Q: An arginine on a loop marks this site on a tetrapyrrole methylase domain-containing protein from Eubacteriales. The target sequence, possibly just one domain, is MEKIKVIGVGPGGKDYLLPVAQKAIEEAEILVGGHRALALFNQLKKEKRVIDARLENVAAFLNQNKGKKVAVLVSGDPGLYSFLDYLLKHFGEEEIEVIPGLSPVQVAFARARMSWQDAVIISLQGREKEKMLACVVTPAVKESPKVALLTDQDMPPQKIAAYLLAQGVAQKIMLIGDNLSYPQERFVRASLAQVPQLKEQFDNCVVLITNG

The starting 63-residue minibinder is GRRLEYVVQFMERYGMIYARLRWRDKDGKVTFEDLPPRESEGDDPKPLNEMLDEIERLRKESQ

Folding the sequences together gives this model.
């Protein structure tokens, strides 16, 4: 029986795709994944299935193709809030094989030269970002010396910093990892107070908030 | 009693919402609690807002 291979493709840069992941992708007959993950392999002429909003349709597709080598691609690493959790809920463990990838959080902490086993990791890439800032992010920043935030264009580092300052957060350093692993990568260090004045337009970021 | 310090993990992805809470008791001992996962239904923000409201309620009650 062919296991479904859930493969972490890393943060996006070519050099951050593990050789074991590349080999498994090249051996697959069908690639399943989000738009961004599949786009990394546009040059491969393989059957591709996008993970759409109707996840039950993706599960049905996977069941229909159990006899084939199927690779499910996830950004970063499957162990960090990926489609793997959905698959494990709907398939048996014996039906799944996992190939790890490099998380952009790992890359951010590597650039910062900081250990991260004690870090708080929060995604701000979802909905209700203002409630997330109030209920989740602000308390964590006040109580933890290491907070990592996954951000997007709708909640850039400048907005996050301005909010935290308005909530009375002081004496923190923000480390901004923009487009980590890509050739255009930027890594910016600034005091929380300085961040709102930064002129850079950031893209997909990992933001670290530390005591400096 | 115990105080809710902060949420150590929070994610909404792939139709599920997950939160892990960090608690500290009066002796300084840290414990963790995983809230029951909630299913995220399409564009409806209600399940997410309900989990965030629950977190705020727990925080207020533990003060």
């Amino acid at each position: 029986m062919e296991k479904i291979k859930v493969i972490g493709v890393g943060p996006g840069g070519k050099d951050y795709l593990l050789p074991v992941a590349q080999k498994a992708i090249e051996e697959a007959e069908i690639l399943v994944g989000g738009h961004r993950a599949l786009a990394l392999f546009n040059q491969l002429k393989k059957e591709k299935r996008v993970i759409d909003a109707r996840l039950e349709n993706v599960a049905a597709f996977l069941n229909q193709n159990k006899g084939k080598k199927v690779a499910v691609l996830v950004s970063g690493d499957p162990g960090l809030y990926s489609f793997l959790d959905y698959l494990l809920k709907h398939f048996g463990e014996e039906e799944i094989e996992v190939i790890p990838g490099l998380s952009p959080v790992q890359v951010a902490f590597a650039r910062a030269r900081m250990s991260w086993q004690d870090a708080v990791i929060i995604s701000l890439q979802g909905r209700e970002k203002e409630k997330m800032l109030a209920c989740v992010v602000t308390p964590a920043v006040k109580e933890s010396p290491k907070v990592a935030l996954l951000t997007d264009q709708d909640m850039p580092p400048q907005k996050i910093a301005a909010y935290l300052l308005a909530q009375g957060v002081a004496q923190k350093i923000m480390l901004i990892g923009d487009n980590l692993s890509y050739p255009q990568e930027r890594f910016v260090r600034a005091s929380l107070a300085q961040v709102p004045q930064l002129k850079e337009q950031f893209d997909n970021c990992v933001v670290l908030i530390t005591n400096g | 009693g115990r105080r809710l310090e902060y949420v150590v993990q929070f994610m909404e992805r792939y139709g599920m919402i997950y939160a892990r809470l960090r608690w500290r008791d009066k002796d300084g001992k840290v414990t963790f609690e995983d809230l029951p996962p909630r299913e995220s239904e399409g564009d409806d923000p209600k399940p997410l807002n309900e989990m965030l409201d629950e977190i705020e309620r727990l925080r207020k009650e533990s003060q």

How do they meet?

A: Target Arg127 pairs with binder Glu12 and hydrogen bonds to a binder loop. The binder's first strand runs past target Tyr81, Met132 and Val136, while its helix lies along Lys131 and Cys135. All structures and effects on binding here are a model's predictions, presumably reasonable but not measured. Each trial makes one mutation in the baseline, the best binder so far.

Q: What does tyrosine 14 to serine do?

A: The predicted effect is neutral, so the baseline stays. In this binder loop, tyrosine rests against target Ser82 and Phe83. Serine still touches Phe83 and hydrogen bonds to its backbone, perhaps compensating for the lost ring.

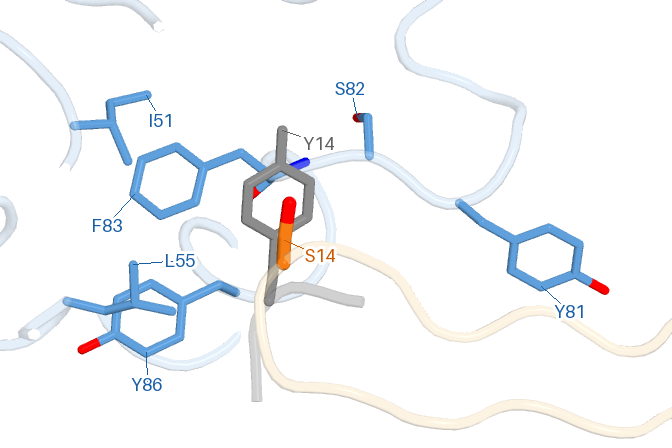
Tyrosine 14 to serine near target Ser82 and Phe83, with the old side chain gray, the new one orange and target residues blue. Throughout, dashed lines are the polar contacts of just the one model drawn; the text goes by what most predictions agree on, which may be fewer bonds.

Q: And isoleucine 55 to asparagine, in the helix?

A: Its predicted effect is negative. Isoleucine has no steady target contact, yet the variant cannot be placed reliably. Isoleucine may support the binder's own fold.

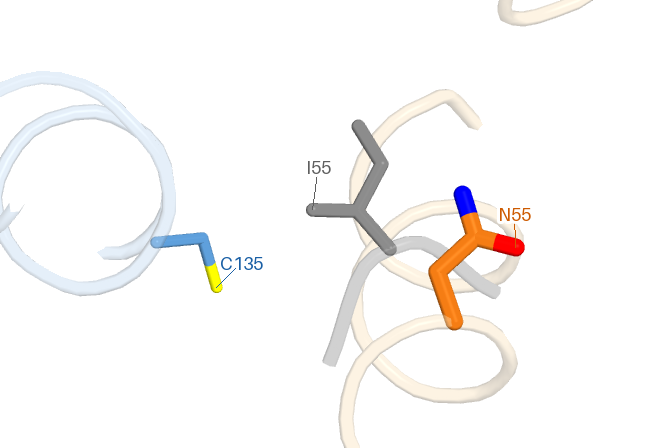
Isoleucine 55 to asparagine, overlaid on the earlier pose near target Cys135.

Q: Methionine 11 to phenylalanine, on the first strand?

A: The predicted effect is positive, making this the baseline. Methionine touches target Tyr81 and Ser123; phenylalanine keeps only Tyr81, which binder Gln9 and Tyr18 let go. Pairing two aromatic rings may outweigh those losses.

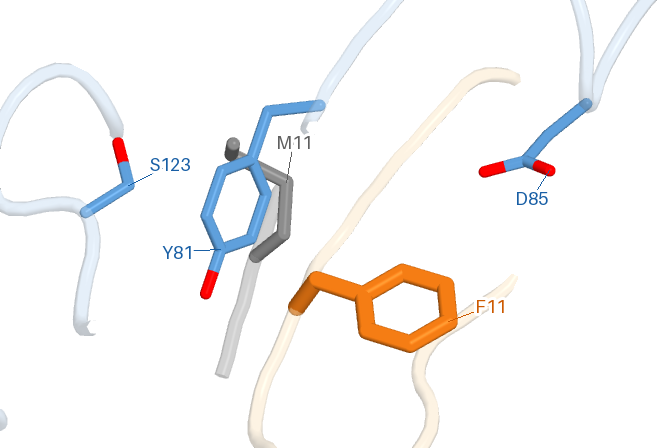
Methionine 11 to phenylalanine, with target Tyr81, Asp85 and Ser123.

Q: Glutamate 5 to lysine, earlier on that strand?

A: That has a negative predicted effect. Glutamate sits near target Glu143, a like charge, so lysine might seem a natural partner. Instead the binding pose becomes uncertain, which the contacts don't explain.

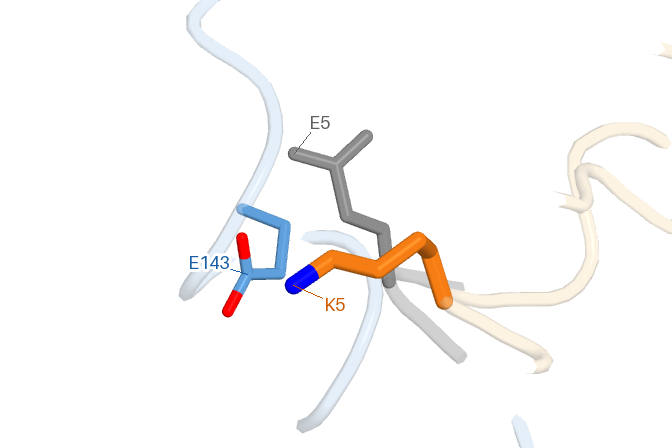
Glutamate 5 to lysine, beside target Glu143.

Q: What about its neighbor, tyrosine 6 to alanine?

A: The predicted effect is negative. Tyrosine nestles among target Val120, Pro139, Ala140, Glu143 and Ser144. Alanine yields no dependable pose, probably because a methyl group cannot fill that space.

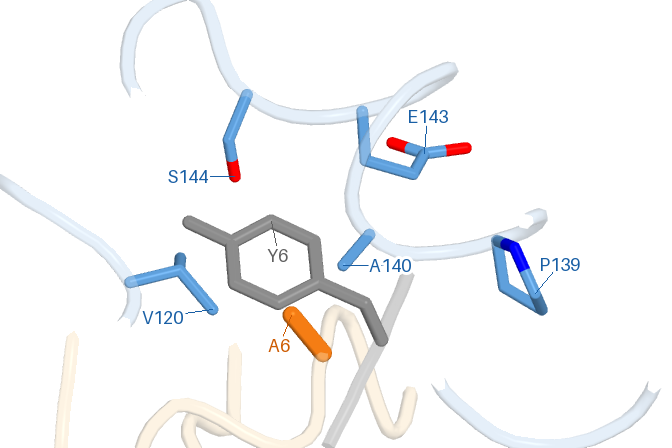
Tyrosine 6 to alanine, amid target Val120, Pro139, Ala140, Glu143 and Ser144.

Q: Arginine 13 to aspartate, further along the strand?

A: Here the predicted effect is negative. Arginine leans on target Tyr81 and hydrogen bonds to its backbone. Aspartate leaves the placement unclear; its side chain cannot donate that bond and may repel target Asp85.

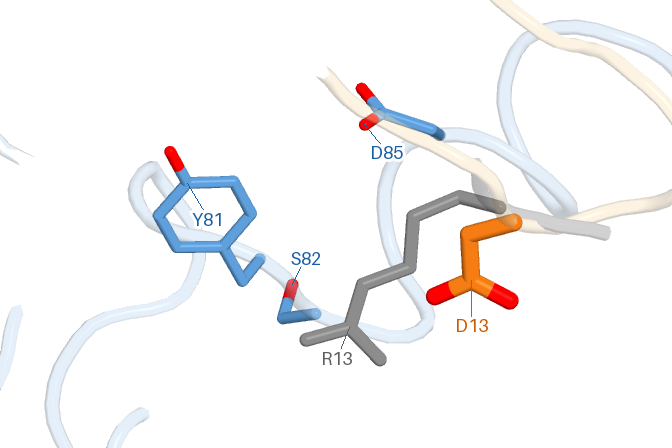
Arginine 13 to aspartate, overlaid on the earlier pose near target Tyr81, Ser82 and Asp85.

Q: How does tyrosine 6 to valine fare?

A: It has a negative predicted effect, with no trustworthy pose. Valine is hydrophobic and suits strands, but probably lacks the ring's reach from target Val120 to Ser144.

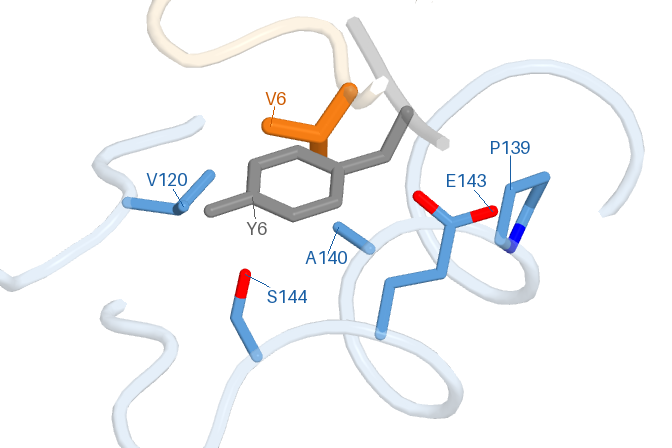
Tyrosine 6 to valine, near target Val120, Pro139 and Ser144.

Q: Phenylalanine 10 to tyrosine, mid-strand?

A: The predicted effect is strongly negative. Phenylalanine lies against target Met132 and Val136, whereas the variant finds no convincing position. The added hydroxyl may be crowded, or lack a partner on this nonpolar patch.

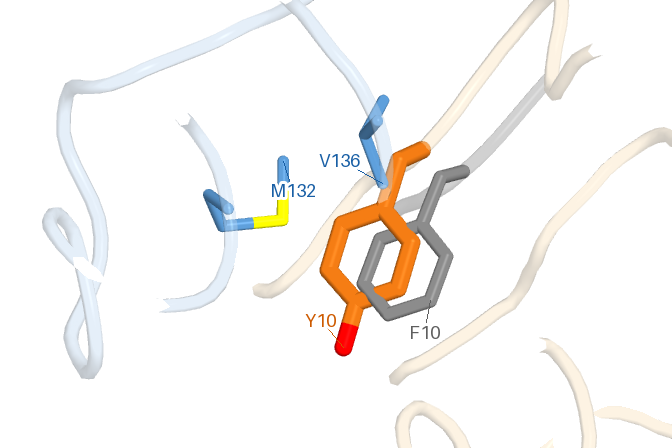
Phenylalanine 10 to tyrosine, against target Met132 and Val136.

Q: Arginine 13 to asparagine?

A: With a positive predicted effect, this becomes the baseline. Asparagine still touches target Tyr81, but trades arginine's backbone bond there for hydrogen bonds to Asp85 and the Ser82 backbone. Unlike aspartate, its neutral amide can donate to both, which may explain the gain. Binder Phe10 and Asn49 also gain hydrogen bonds, while Gly42 and Pro45 lose their target contacts.

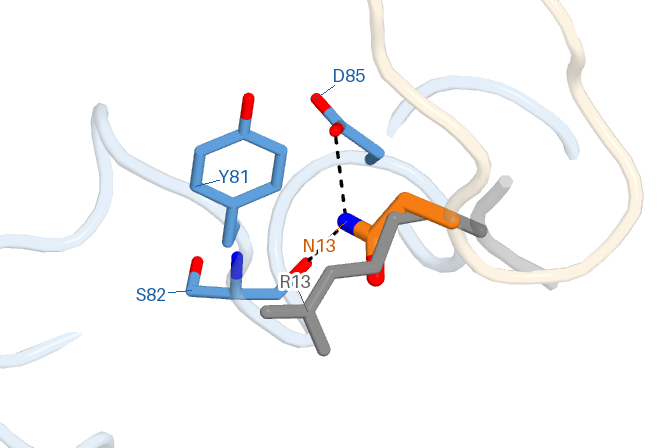
Arginine 13 to asparagine, with target Tyr81, Ser82 and Asp85.

Q: Leucine 48 to tyrosine, in the helix?

A: The predicted effect is negative. Tyrosine keeps leucine's contacts with target Arg127 and Glu128, reaches Met132 and bonds to the Arg127 backbone. But binder Phe10 and Asn49 lose their hydrogen bonds to Tyr81 and Lys131, suggesting that the bulkier ring shifts the interface.

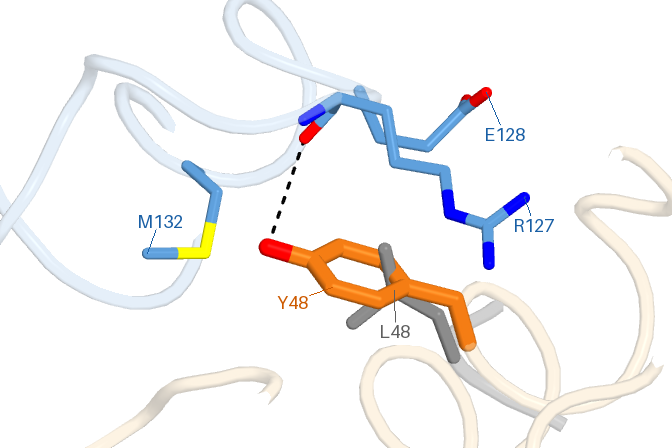
Leucine 48 to tyrosine, with target Arg127, Glu128 and Met132.

Q: Phenylalanine 11 to leucine?

A: A large negative effect is predicted. Both side chains touch target Tyr81, so the contacts alone don't explain it. As methionine also trails phenylalanine, a flat ring may fit best.

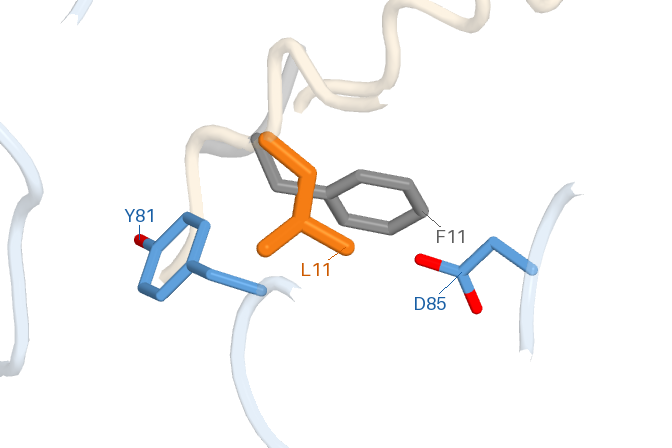
Phenylalanine 11 to leucine, near target Tyr81 and Asp85.

Q: Isoleucine 55 to methionine?

A: The predicted effect is sharply negative. Isoleucine now grazes target Cys135, while methionine brushes Val136, and binder Phe10, Leu48 and Asn49 each lose a target contact. Taken with asparagine, this suggests that isoleucine's branched, nonpolar shape helps seat the helix.

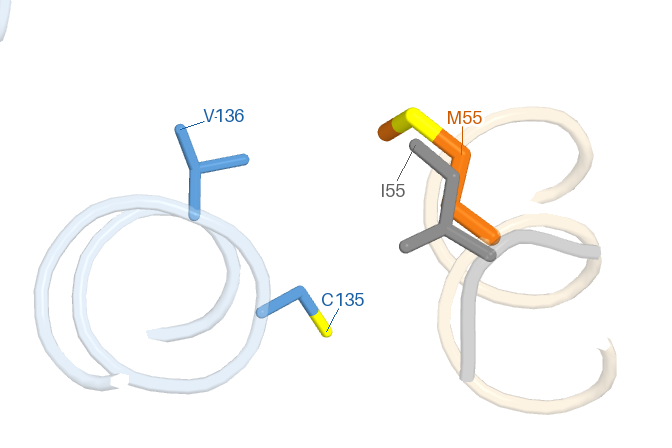
Isoleucine 55 to methionine, near target Cys135 and Val136.

Q: Glutamate 5 to valine?

A: This has a strongly negative predicted effect. Valine removes the like charge beside target Glu143, yet the pose turns uncertain, as with lysine. Glutamate may serve the binder in a way these contacts don't reveal.

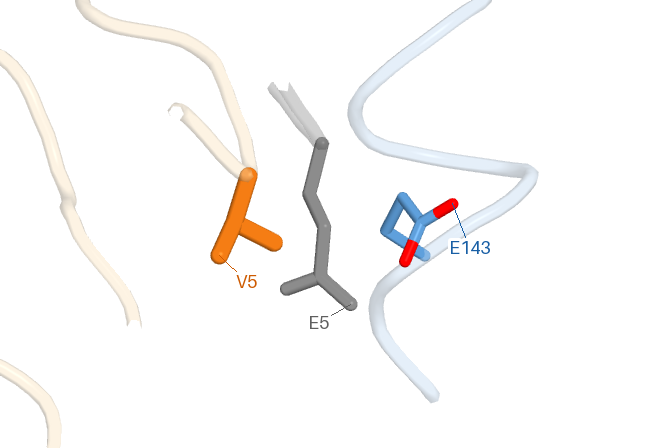
Glutamate 5 to valine, beside target Glu143.

Q: What does tyrosine 6 to valine do on the present baseline?

A: Its predicted effect is markedly negative. Valine retains target Ala140 but loses Val120, Pro139, Glu143 and Ser144, consistent with an underfilled pocket. Binder Phe10 and Asn49 also lose hydrogen bonds.

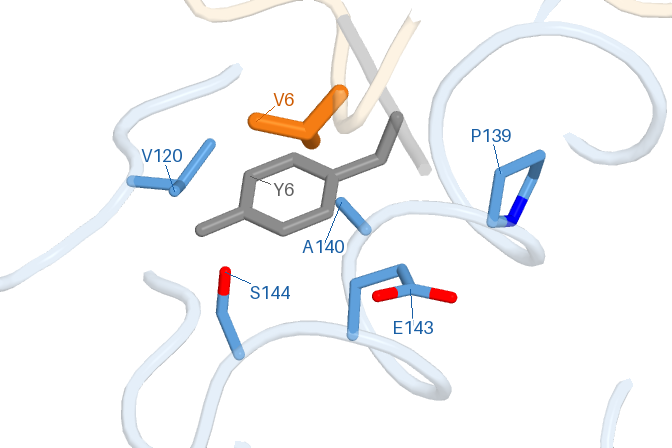
Tyrosine 6 to valine, with target Ala140 and neighboring Val120 and Pro139.

Q: Arginine 59 to serine, late in the helix?

A: The predicted effect is large and negative. Arginine hydrogen bonds to the target's Cys135 backbone and lies across Pro139. Serine, probably too short, holds neither, and binder Leu52 slips off Cys135. New bonds to the target backbone from binder Val8 and Asn13 apparently don't compensate.

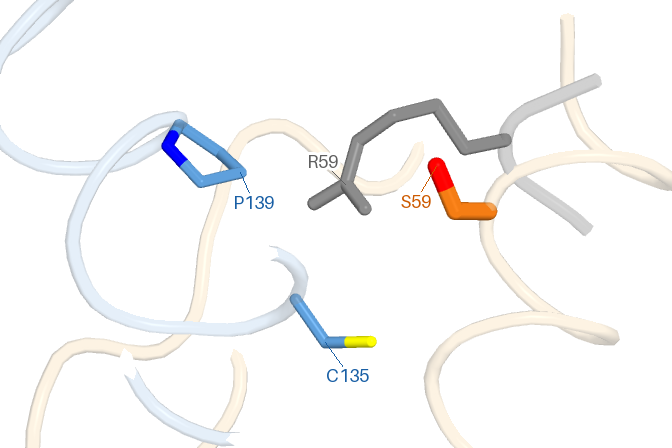
Arginine 59 to serine, near target Cys135 and Pro139.

Q: And tyrosine 6 to alanine on this baseline?

A: A strongly negative effect is predicted. With the ring gone from the pocket around target Pro139 and Ala140, the binder has no well-defined position, again pointing to a need for bulk.

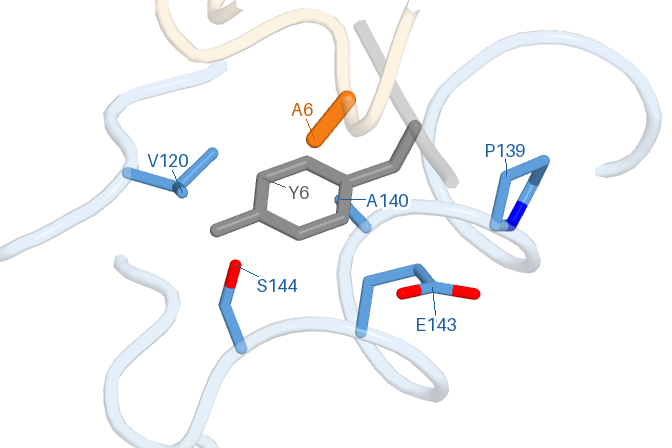
Tyrosine 6 to alanine, near target Pro139, Ala140 and Glu143.

Q: Phenylalanine 10 to leucine?

A: The predicted effect is negative. Leucine loses target Met132 and the backbone hydrogen bond to Tyr81, only skimming Tyr81 and Val136. Alongside the tyrosine result, this suggests the patch prefers a wholly nonpolar ring.

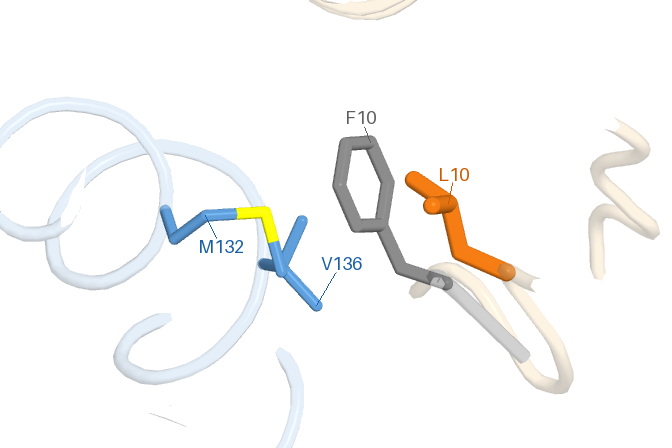
Phenylalanine 10 to leucine, by target Met132 and Val136.

Q: Glutamate 12 to glutamine, on the first strand?

A: The predicted effect is strongly positive, giving a new baseline. Glutamate forms a salt bridge with target Arg127; glutamine instead settles against Gly126 and Arg127 and hydrogen bonds to the Arg127 backbone. Binder Phe11 and Met16 reach target Asp85, and Met16 also meets Tyr86, though Phe10 and Asn13 give up contacts at Tyr81 and Ser82. A snug neutral amide may be worth more here than a charge pair.

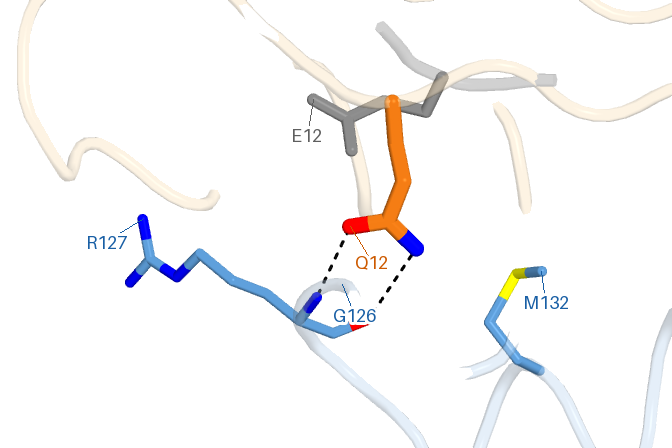
Glutamate 12 to glutamine, with target Gly126, Arg127 and Met132.

Q: Which design is best overall?

A: The one carrying methionine 11 to phenylalanine, glutamate 12 to glutamine and arginine 13 to asparagine. It is predicted to be far better than the start, with a confidently modelled interface. Its sequence is GRRLEYVVQFFQNYGMIYARLRWRDKDGKVTFEDLPPRESEGDDPKPLNEMLDEIERLRKESQ

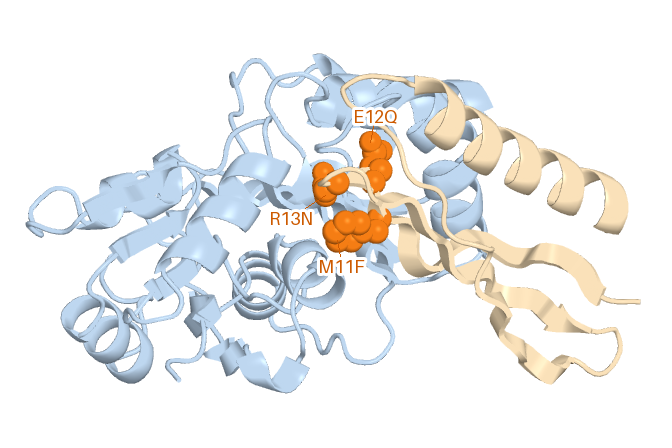
The final complex, with the target pale blue, the binder pale orange and the changed side chains as orange spheres.

Q: What does this target want from a binder?

A: The predictions favor aromatic rings along the binder's first strand: Tyr6 in the pocket by target Pro139 and Ala140, Phe10 on Met132 and Val136, and Phe11 against Tyr81. They also favor neutral amides, with Gln12 at the target's Arg127 backbone and asparagine at position 13, although Asn13 keeps no steady target contact in the final model.

In the binder's helix, they favor Leu48 beside target Arg127 and Glu128, branched Ile55, and long Arg59 reaching the Cys135 backbone. Binder Glu39 and Asp53 form salt bridges with target Lys89 and Lys131, but no trial tests them. Position 14 tolerates serine, at least in the starting design.

The predictions argue against shrinking the rings at 6, 10 and 11, adding a hydroxyl at 10, placing aspartate at 13 or tyrosine at 48, and swapping binder Glu5 for lysine or valine merely because a like charge lies nearby.